# Shaping a minibinder against a HicB family antitoxin

The target is a HicB family antitoxin from a type II toxin-antitoxin system of a Deltaproteobacteria bacterium.

Target sequence: MRQFLYPAILTLDEKDGGYVVTFPDIPEAITQGDTVEEALSEASDCLAEAIANRIVLGLPIPEASGRVREAYMIPLPGLMAAKAALYLAIQKTEITKAELAKKLECDEKKIDLLLDPSHVSDLTEIESALAVLKQRLVVGFQEAA

The binder is a miniprotein of 63 residues.

Starting design: MKLRFFLRFPKFSRPVYLNRYPGDEAWYLSAPGFPEVRLSGKTPEERAAEAKAFARRVEEAAQ

This is the structural model for those sequences.
Amino acid sequence: MRQFLYPAILTLDEKDGGYVVTFPDIPEAITQGDTVEEALSEASDCLAEAIANRIVLGLPIPEASGRVREAYMIPLPGLMAAKAALYLAIQKTEITKAELAKKLECDEKKIDLLLDPSHVSDLTEIESALAVLKQRLVVGFQEAA
Amino acid sequence: MKLRFFLRFPKFSRPVYLNRYPGDEAWYLSAPGFPEVRLSGKTPEERAAEAKAFARRVEEAAQ
């Protein structure tokens, strides 16, 4: 089971104060916040943007490291995680968008929208597409840090 | 294939990018009107500090 929960490291910025955020698994995901709370909020947005860019560019989405000491674990926002799951499921099966659209009895453009990080998609449509690919979303929740 | 990523620093208004070129494992910082700078930090944290320092220089040069 693949989870979209990535370690982020907050490093105190002695010159400007506040925290610089890095993700060991995602080199391009860099941001900052004035407080821990702001840095974690920026980390979430930064992670989502980095994953969205990788999807648009057709790049690999790195697996999250599970062994990072003193890291904050940052979840990919829910809709983006669903789109990332669909993206990975398509890569795994190597199904074409045309073949997937045929199985879903929809336009190929619908598949493009489901994968489009900037489009607000219906979660049930993403779940239907994943089901055709023999994948399903598993949802958990926990106390905020 | 050249990769180019926008760097998000909420306190700065000028665009700064992180680039990677085919056949080169190094990362480069760029901004419109500025020479590219090769990142030299040995850890993600050191490279992030370099990126923020570059973004600050770009912001200050604009005013």
């Amino acid at each position: 089971m693949r989870q979209f929960l990535y370690p982020a490291i907050l490093t105190l910025d002695e010159k400007d104060g506040g925290y610089v955020v890095t993700f060991p698994d995602i080199p391009e995901a860099i941001t900052q916040g004035d407080t821990v709370e702001e840095a974690l909020s920026e980390a979430s947005d930064c992670l989502a943007e980095a994953i969205a860019n990788r999807i648009v560019l057709g790049l690999p989405i790195p697996e999250a490291s599970g062994r990072v000491r003193e890291a904050y674990m940052i979840p990919l926002p829910g809709l983006m995680a669903a789109k990332a799951a669909l993206y990975l499921a398509i890569q795994k099966t190597e199904i074409t968008k045309a073949e997937l659209a045929k199985k879903l009895e929809c336009d190929e453009k619908k598949i493009d929208l489901l994968l489009d990080p900037s489009h607000v998609s219906d979660l049930t449509e993403i779940e239907s597409a994943l089901a055709v690919l023999k994948q399903r979303l598993v949802v958990g929740f926990q106390e905020a840090a | 294939m050249k990769l180019r990523f926008f760097l998000r620093f909420p306190k700065f208004s000028r665009p700064v990018y992180l680039n990677r070129y085919p056949g080169d494992e190094a990362w480069y910082l760029s901004a419109p009107g500025f020479p590219e700078v090769r990142l030299s930090g040995k850890t993600p944290e050191e490279r992030a500090a370099e990126a923020k320092a570059f973004a600050r220089r770009v912001e200050e040069a604009a005013q």

The site spans target strands carrying T11, D13, V20, T22 and I30 to Q32, a helical face running through E42, D45, E49, N53 and L57, and loops that include D16 and E28. It mixes acidic side chains with nonpolar patches. All structures and effects described here are computed, not measured. Each candidate is built on the working design, the best so far, and compared with it.

## 1. Positions 7 and 9

Binder loop residues L7 and F9 both rest on target I30, and F9 also meets Q32. What happens with L7W and F9D?

The pair is predicted to impair binding and is dropped. No reliable pose emerges. Aspartate brings charge to a nonpolar contact and tryptophan adds bulk, so either could be responsible.

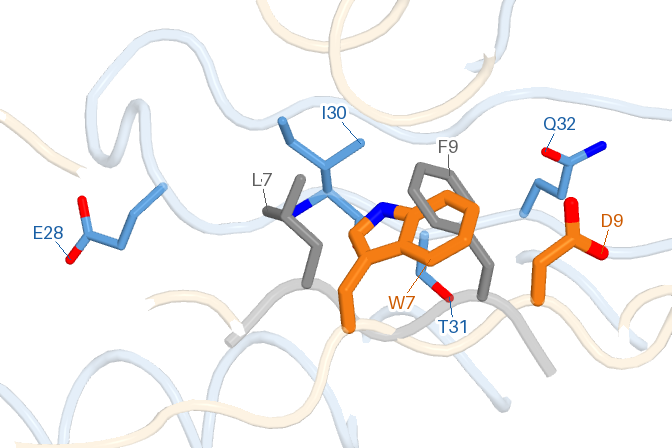
L7W and F9D near target E28, I30, T31 and Q32, with old side chains in gray, new ones in orange and target residues in blue. The close-ups each come from a single predicted structure, whose polar contacts are dashed; the discussion ignores those that don't recur across predictions.

## 2. Positions 10 and 48

The binder's P10 lies against target Q32 and E42, while A48, in its first helix, touches I30. How do P10I and A48F fare?

This candidate is less likely to bind, by the model, and is set aside. Its placement is uncertain. Proline may hold the loop in shape, or phenylalanine may crowd a space that fits alanine.

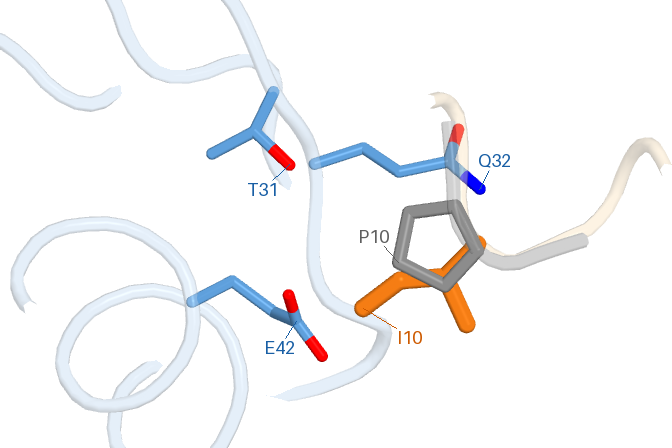
P10I, overlaid on the earlier design's pose, beside target T31, Q32 and E42.

## 3. Positions 8 and 10

Binder R8 forms a salt bridge with target E49 and a backbone hydrogen bond to T31, while P10 meets Q32 and E42. What follows from R8I and P10Y?

The result is computed to be unfavorable, so the starting design stays. The complex cannot be modelled with confidence. Isoleucine cannot pair with E49, which probably matters, though the loop also loses its proline.

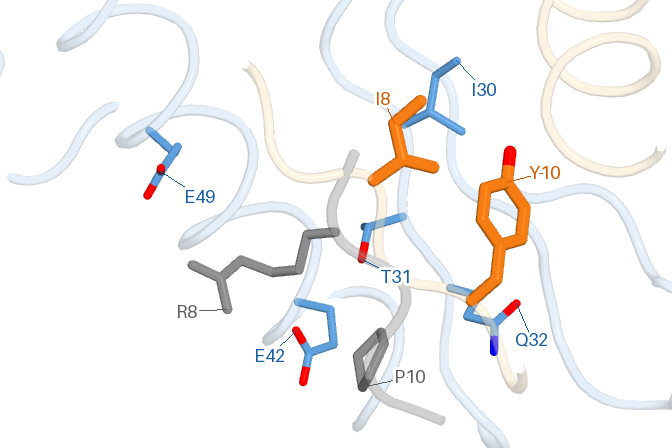
R8I and P10Y with target I30, T31, Q32, E42 and E49.

## 4. Positions 2 and 9

K2, in the binder's first strand, has no lasting contact with the target, and F9 lies on target I30 and Q32. What do K2L and F9M do?

They are predicted to strengthen binding greatly, and both enter the working design. L2 still has no stable contact, while M9 lies against target T31 and Q32. Binder F5 gains target L57, and R8 settles against T31 and D45, although K52 loses its salt bridge to D16. Flexible methionine may let the loop reseat, but leucine could also help by steadying the strand.

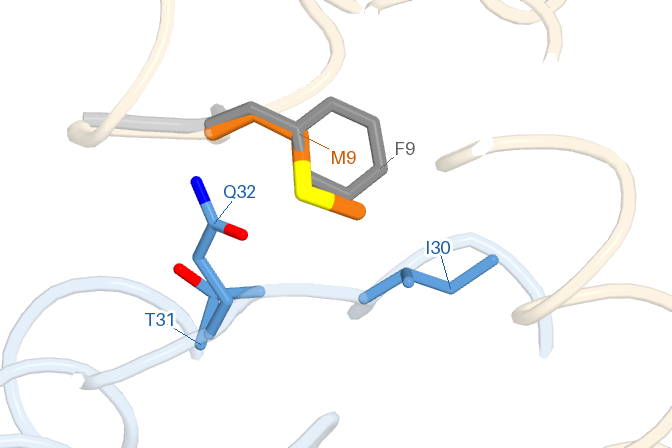
F9M beside target I30, T31 and Q32.

## 5. Positions 8 and 11

Binder R8 now forms salt bridges with target E42, D45 and E49. K11 touches Q32 and pairs with D34. Where do R8F and K11Y lead?

Binding is predicted to weaken sharply, and neither change is kept. No trustworthy pose is found. Both changes remove positive charge facing acidic residues, a plausible cause of the loss.

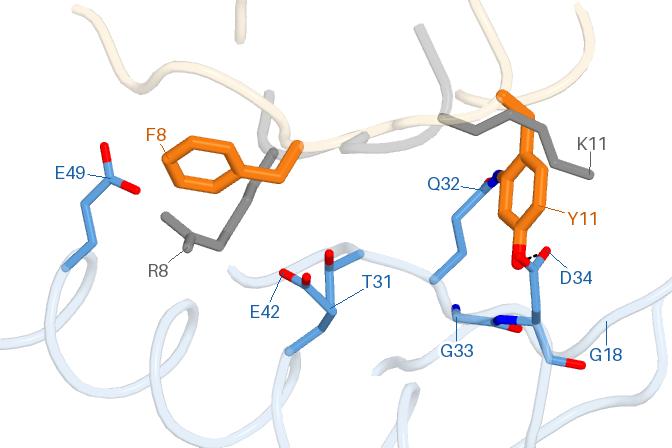
R8F and K11Y among target T31, Q32, D34, E42 and E49.

## 6. Positions 7, 11 and 52

Binder L7 touches target I30, K11 meets Q32 and D34, and helix residue K52 pairs with D13 and hydrogen-bonds to Q32. What is the effect of L7A, K11G and K52F?

The trio is predicted to be very harmful and is discarded. The model cannot place this binder reliably. Alanine and glycine strip side chains from the contact loop, and glycine may loosen it, but the phenylalanine's share is unknown.

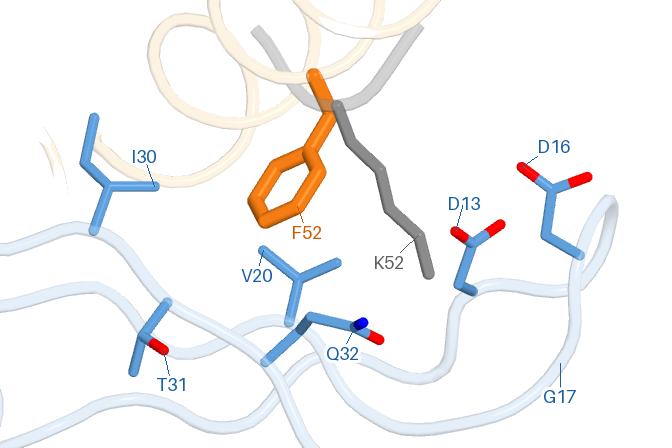
K52F near target D13, D16, V20 and Q32.

## 7. Positions 44, 49 and 52

In the binder's first helix, P44 grazes target T22, A49 makes no regular contact, and K52 bonds with D13 and Q32. How does the helix respond to P44D, A49L and K52L?

The set is predicted to improve binding, and all three are carried forward. D44 rests on target T22, both leucines lie against D13 and V20, and binder A48 shifts from I30 to V20. Fuller nonpolar coverage of this strand surface seems to outweigh the lost salt bridges, K52 to D13 and K11 to D34. Aspartate also suits the start of a helix, so the credit cannot be divided.

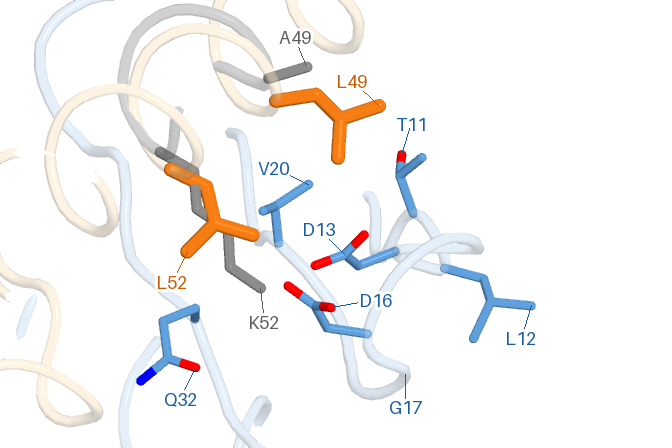
A49L and K52L facing target T11, D13, V20 and Q32.

## 8. Positions 8, 11 and 44

Binder R8 sits among target E42, D45 and E49, K11 touches Q32, and D44 touches T22. What comes of R8E, K11L and D44R?

By the model, this candidate is far less likely to bind, and the working design stands. No dependable pose results. Repulsion between the new glutamate and the acidic cluster is the most obvious suspect.

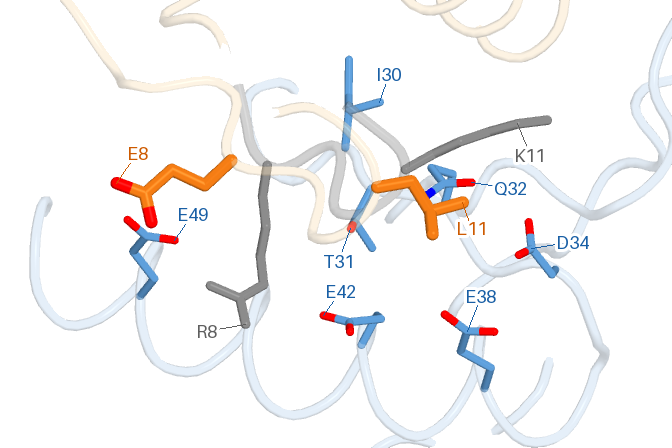
R8E and K11L, superimposed on the earlier design's pose, with target Q32, D34, E42 and E49.

## 9. Positions 5, 44 and 45

F5, in the binder's first strand, contacts target E28, N53 and L57. D44 meets T22, and E45 meets I9 and T11. What about F5W, D44K and E45D?

The combination is computed to be strongly unfavorable and is dropped. W5 trades target L57 for A50, K44 hydrogen-bonds to the backbone of P24, and D45 hydrogen-bonds to T11. Binder L52 loses V20. The new bonds may not make up for poorer packing along the helix, and tryptophan may be too large for its spot.

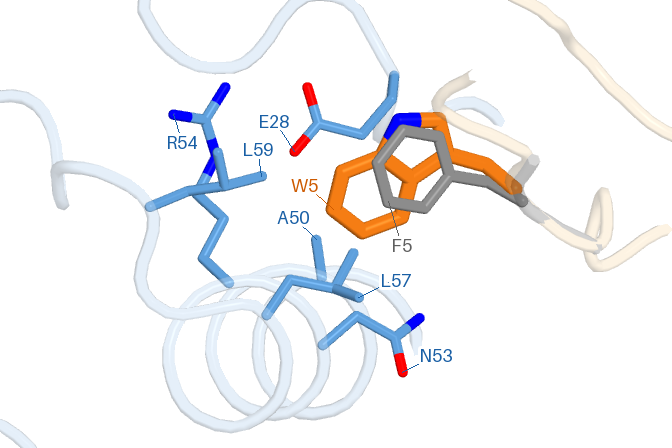
F5W beside target E28, A50, N53 and L57.

## 10. Positions 11 and 27

Binder K11 touches target Q32, and loop residue W27 covers P27 and E28. Which way do K11R and W27F move the prediction?

They are predicted to weaken binding, so neither stays. R11 pairs with target D34 and hydrogen-bonds to the backbone of G17, and F27 keeps the tryptophan's partners. Binder F5, however, loses N53 and L57. The binder may have shifted, though these contacts do not clearly explain the decline.

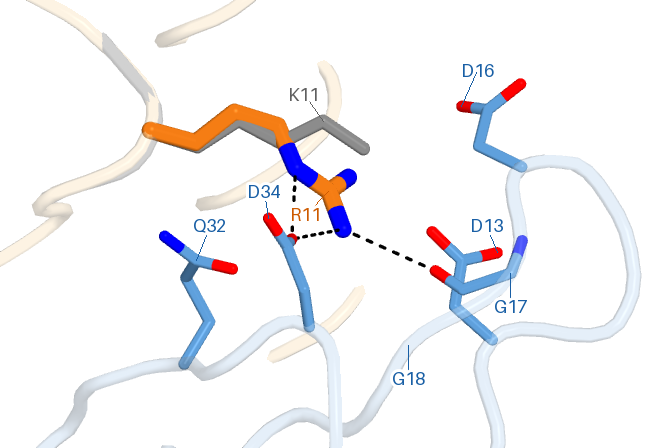
K11R near target G17, Q32 and D34.

## 11. Positions 10, 27 and 49

Binder P10 meets target Q32 and E42, W27 covers P27 and E28, and L49 lies on D13 and V20. What do P10R, W27V and L49M bring?

A large loss of binding is predicted, and the candidate is discarded. R10 forms salt bridges with target E38 and E42, but binder R8 loses its own to E42. V27 reaches only P27, and M49 just brushes T11 and L12. The arginines may compete for a partner while nonpolar coverage thins elsewhere.

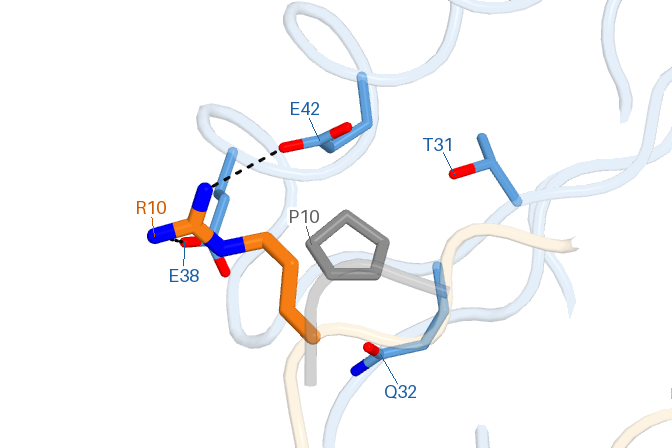
P10R with target T31, Q32, E38 and E42.

## 12. Positions 44 and 56

Binder D44 touches target T22. Farther along the helix, R56 pairs with D13 and D16 but also sits near the positive K15. How do D44K and R56M turn out?

The pair is predicted to impair binding severely and is not kept. The binder's position becomes uncertain. Methionine removes a possible repulsion along with the salt bridges, perhaps a poor trade, and lysine may suit the helix start less well than aspartate.

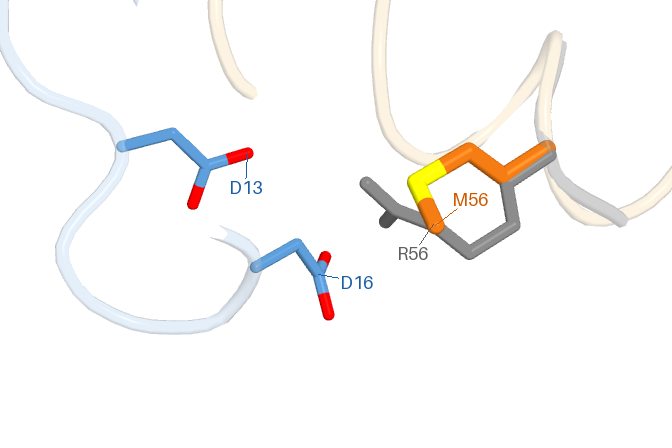
R56M beside target D13 and D16.

## 13. Positions 3, 11 and 44

Binder strand residue L3 touches target L59, K11 touches Q32, and D44 touches T22. What happens with L3R, K11F and D44E?

This candidate is much less likely to bind, by the model, and is set aside. R3 and F11 keep their predecessors' partners, while E44 only skims target T22, F23 and P24. Binder F5 slides from N53 and L57 to L59. A charge against leucine and a looser fit at T22 could each contribute.

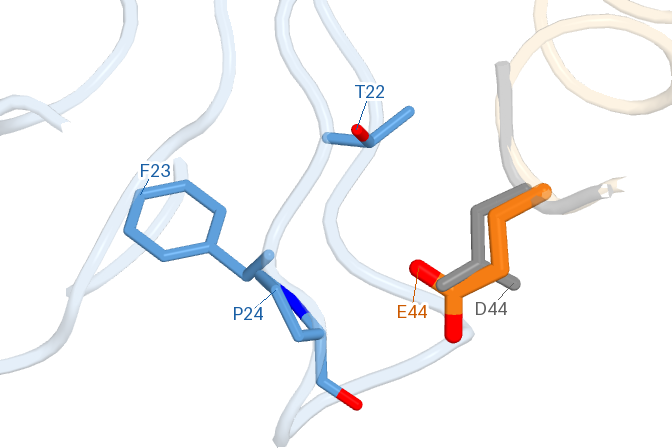
D44E near target T22, F23 and P24.

## 14. Positions 5 and 9

Binder F5 lies against target E28, N53 and L57, and M9 now touches only Q32. What is the effect of F5Q together with M9F, which restores the starting residue?

The pair is predicted to be helpful and joins the working design. Q5 contacts target E28 and A50 and hydrogen-bonds to N53, as does the backbone of binder R4. F9 spans I30, T31 and Q32, while binder L7 leaves I30 and A48 regains it.

Glutamine may suit these partly polar surroundings better than a ring. The return of F9 also cautions against crediting methionine itself for the gain in candidate 4.

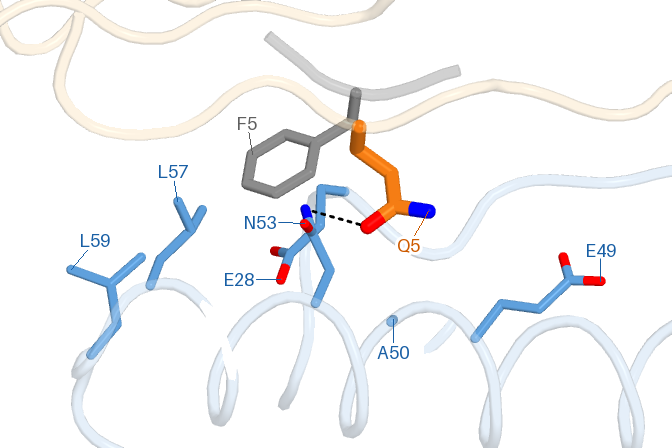
F5Q among target E28, A50, N53 and L57.

## 15. Positions 10 and 44

Binder P10 still meets target Q32 and E42, and D44 still meets T22. How do P10L and D44S fare?

They are computed to be highly unfavorable and are dropped. No convincing pose is obtained. Leucine is nonpolar but lacks proline's backbone constraint, which may matter here, and serine gives up the aspartate's charge.

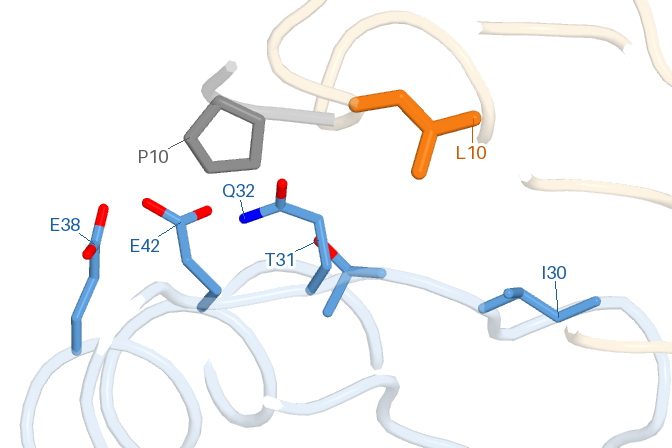
P10L, placed on the earlier design's pose, near target Q32, E38 and E42.

## 16. Positions 10 and 44 again

With binder P10 against target Q32 and E42, and D44 against T22, what do P10A and D44E do?

Binding is predicted to weaken greatly, leaving the working design unchanged. The model finds no secure placement. Alanine is small, so crowding alone seems unlikely to explain every loss involving position 10. Loop shape might, although glutamate's extra length could also be at fault.

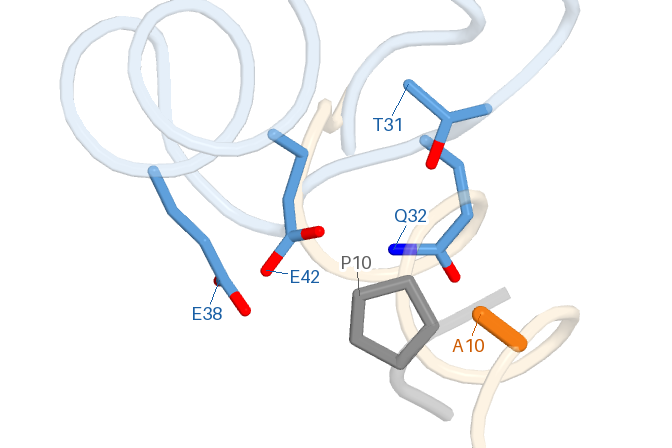
P10A, overlaid on the earlier design's pose, with target T31, Q32, E38 and E42.

## 17. Positions 52 and 56

Binder L52 now only grazes target D13 and Q32, and R56 pairs with D16. What follows from L52N and R56M?

These changes are predicted to be very harmful and are not adopted. The pose is unreliable. Methionine cannot keep the salt bridge to D16, and asparagine favors a helix less than leucine does, so either may contribute.

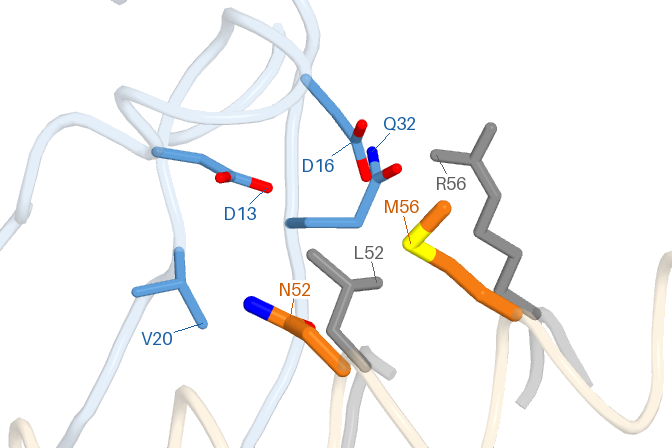
L52N and R56M, superimposed on the earlier design's pose, near target D13, D16, V20 and Q32.

## What this target wants from a binder

The best design is candidate 14, which carries K2L, F5Q, P44D, A49L and K52L. It has a confidently modelled interface and is predicted to bind far better than the starting design.

Final design: MLLRQFLRFPKFSRPVYLNRYPGDEAWYLSAPGFPEVRLSGKTDEERALEALAFARRVEEAAQ

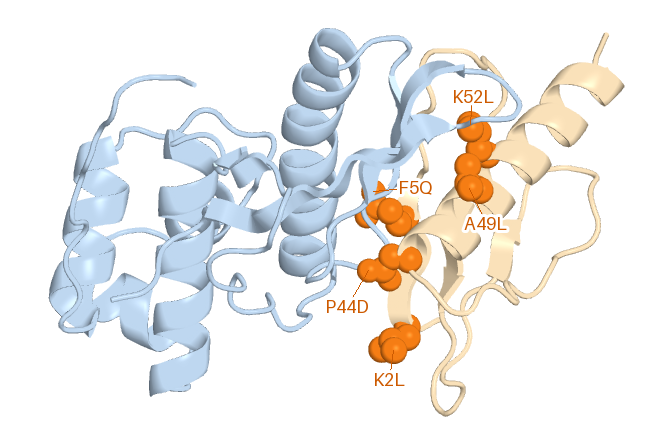
The whole final complex, with the target in pale blue, the binder in pale orange and side chains that differ from the start as orange spheres.

Because changes always came in groups, the preference at any single position is an inference. In the binder's contact loop, the predictions favor arginine at 8, facing target E42, D45 and E49, with its backbone bonded to T31. They favor phenylalanine or methionine at 9 along the I30 to Q32 strand, proline at 10 and lysine at 11. On the same side of the interface, they favor leucine at 3 against target L59, glutamine at 5 for N53, and tryptophan at 27 over P27 and E28.

Along the binder's helix, the predictions favor aspartate at 44 by target T22, glutamate at 45 by T11, a small residue at 48 by V20 and I30, leucines at 49 and 52, and arginine at 56 for D16. They disfavor combinations that remove the positive charge at 8 or 56, replace P10 or D44, or put an acid at 9. Even on this acidic target, new salt bridges do not ensure better predicted binding, and the favored designs pair a few well-placed charges with close nonpolar contact.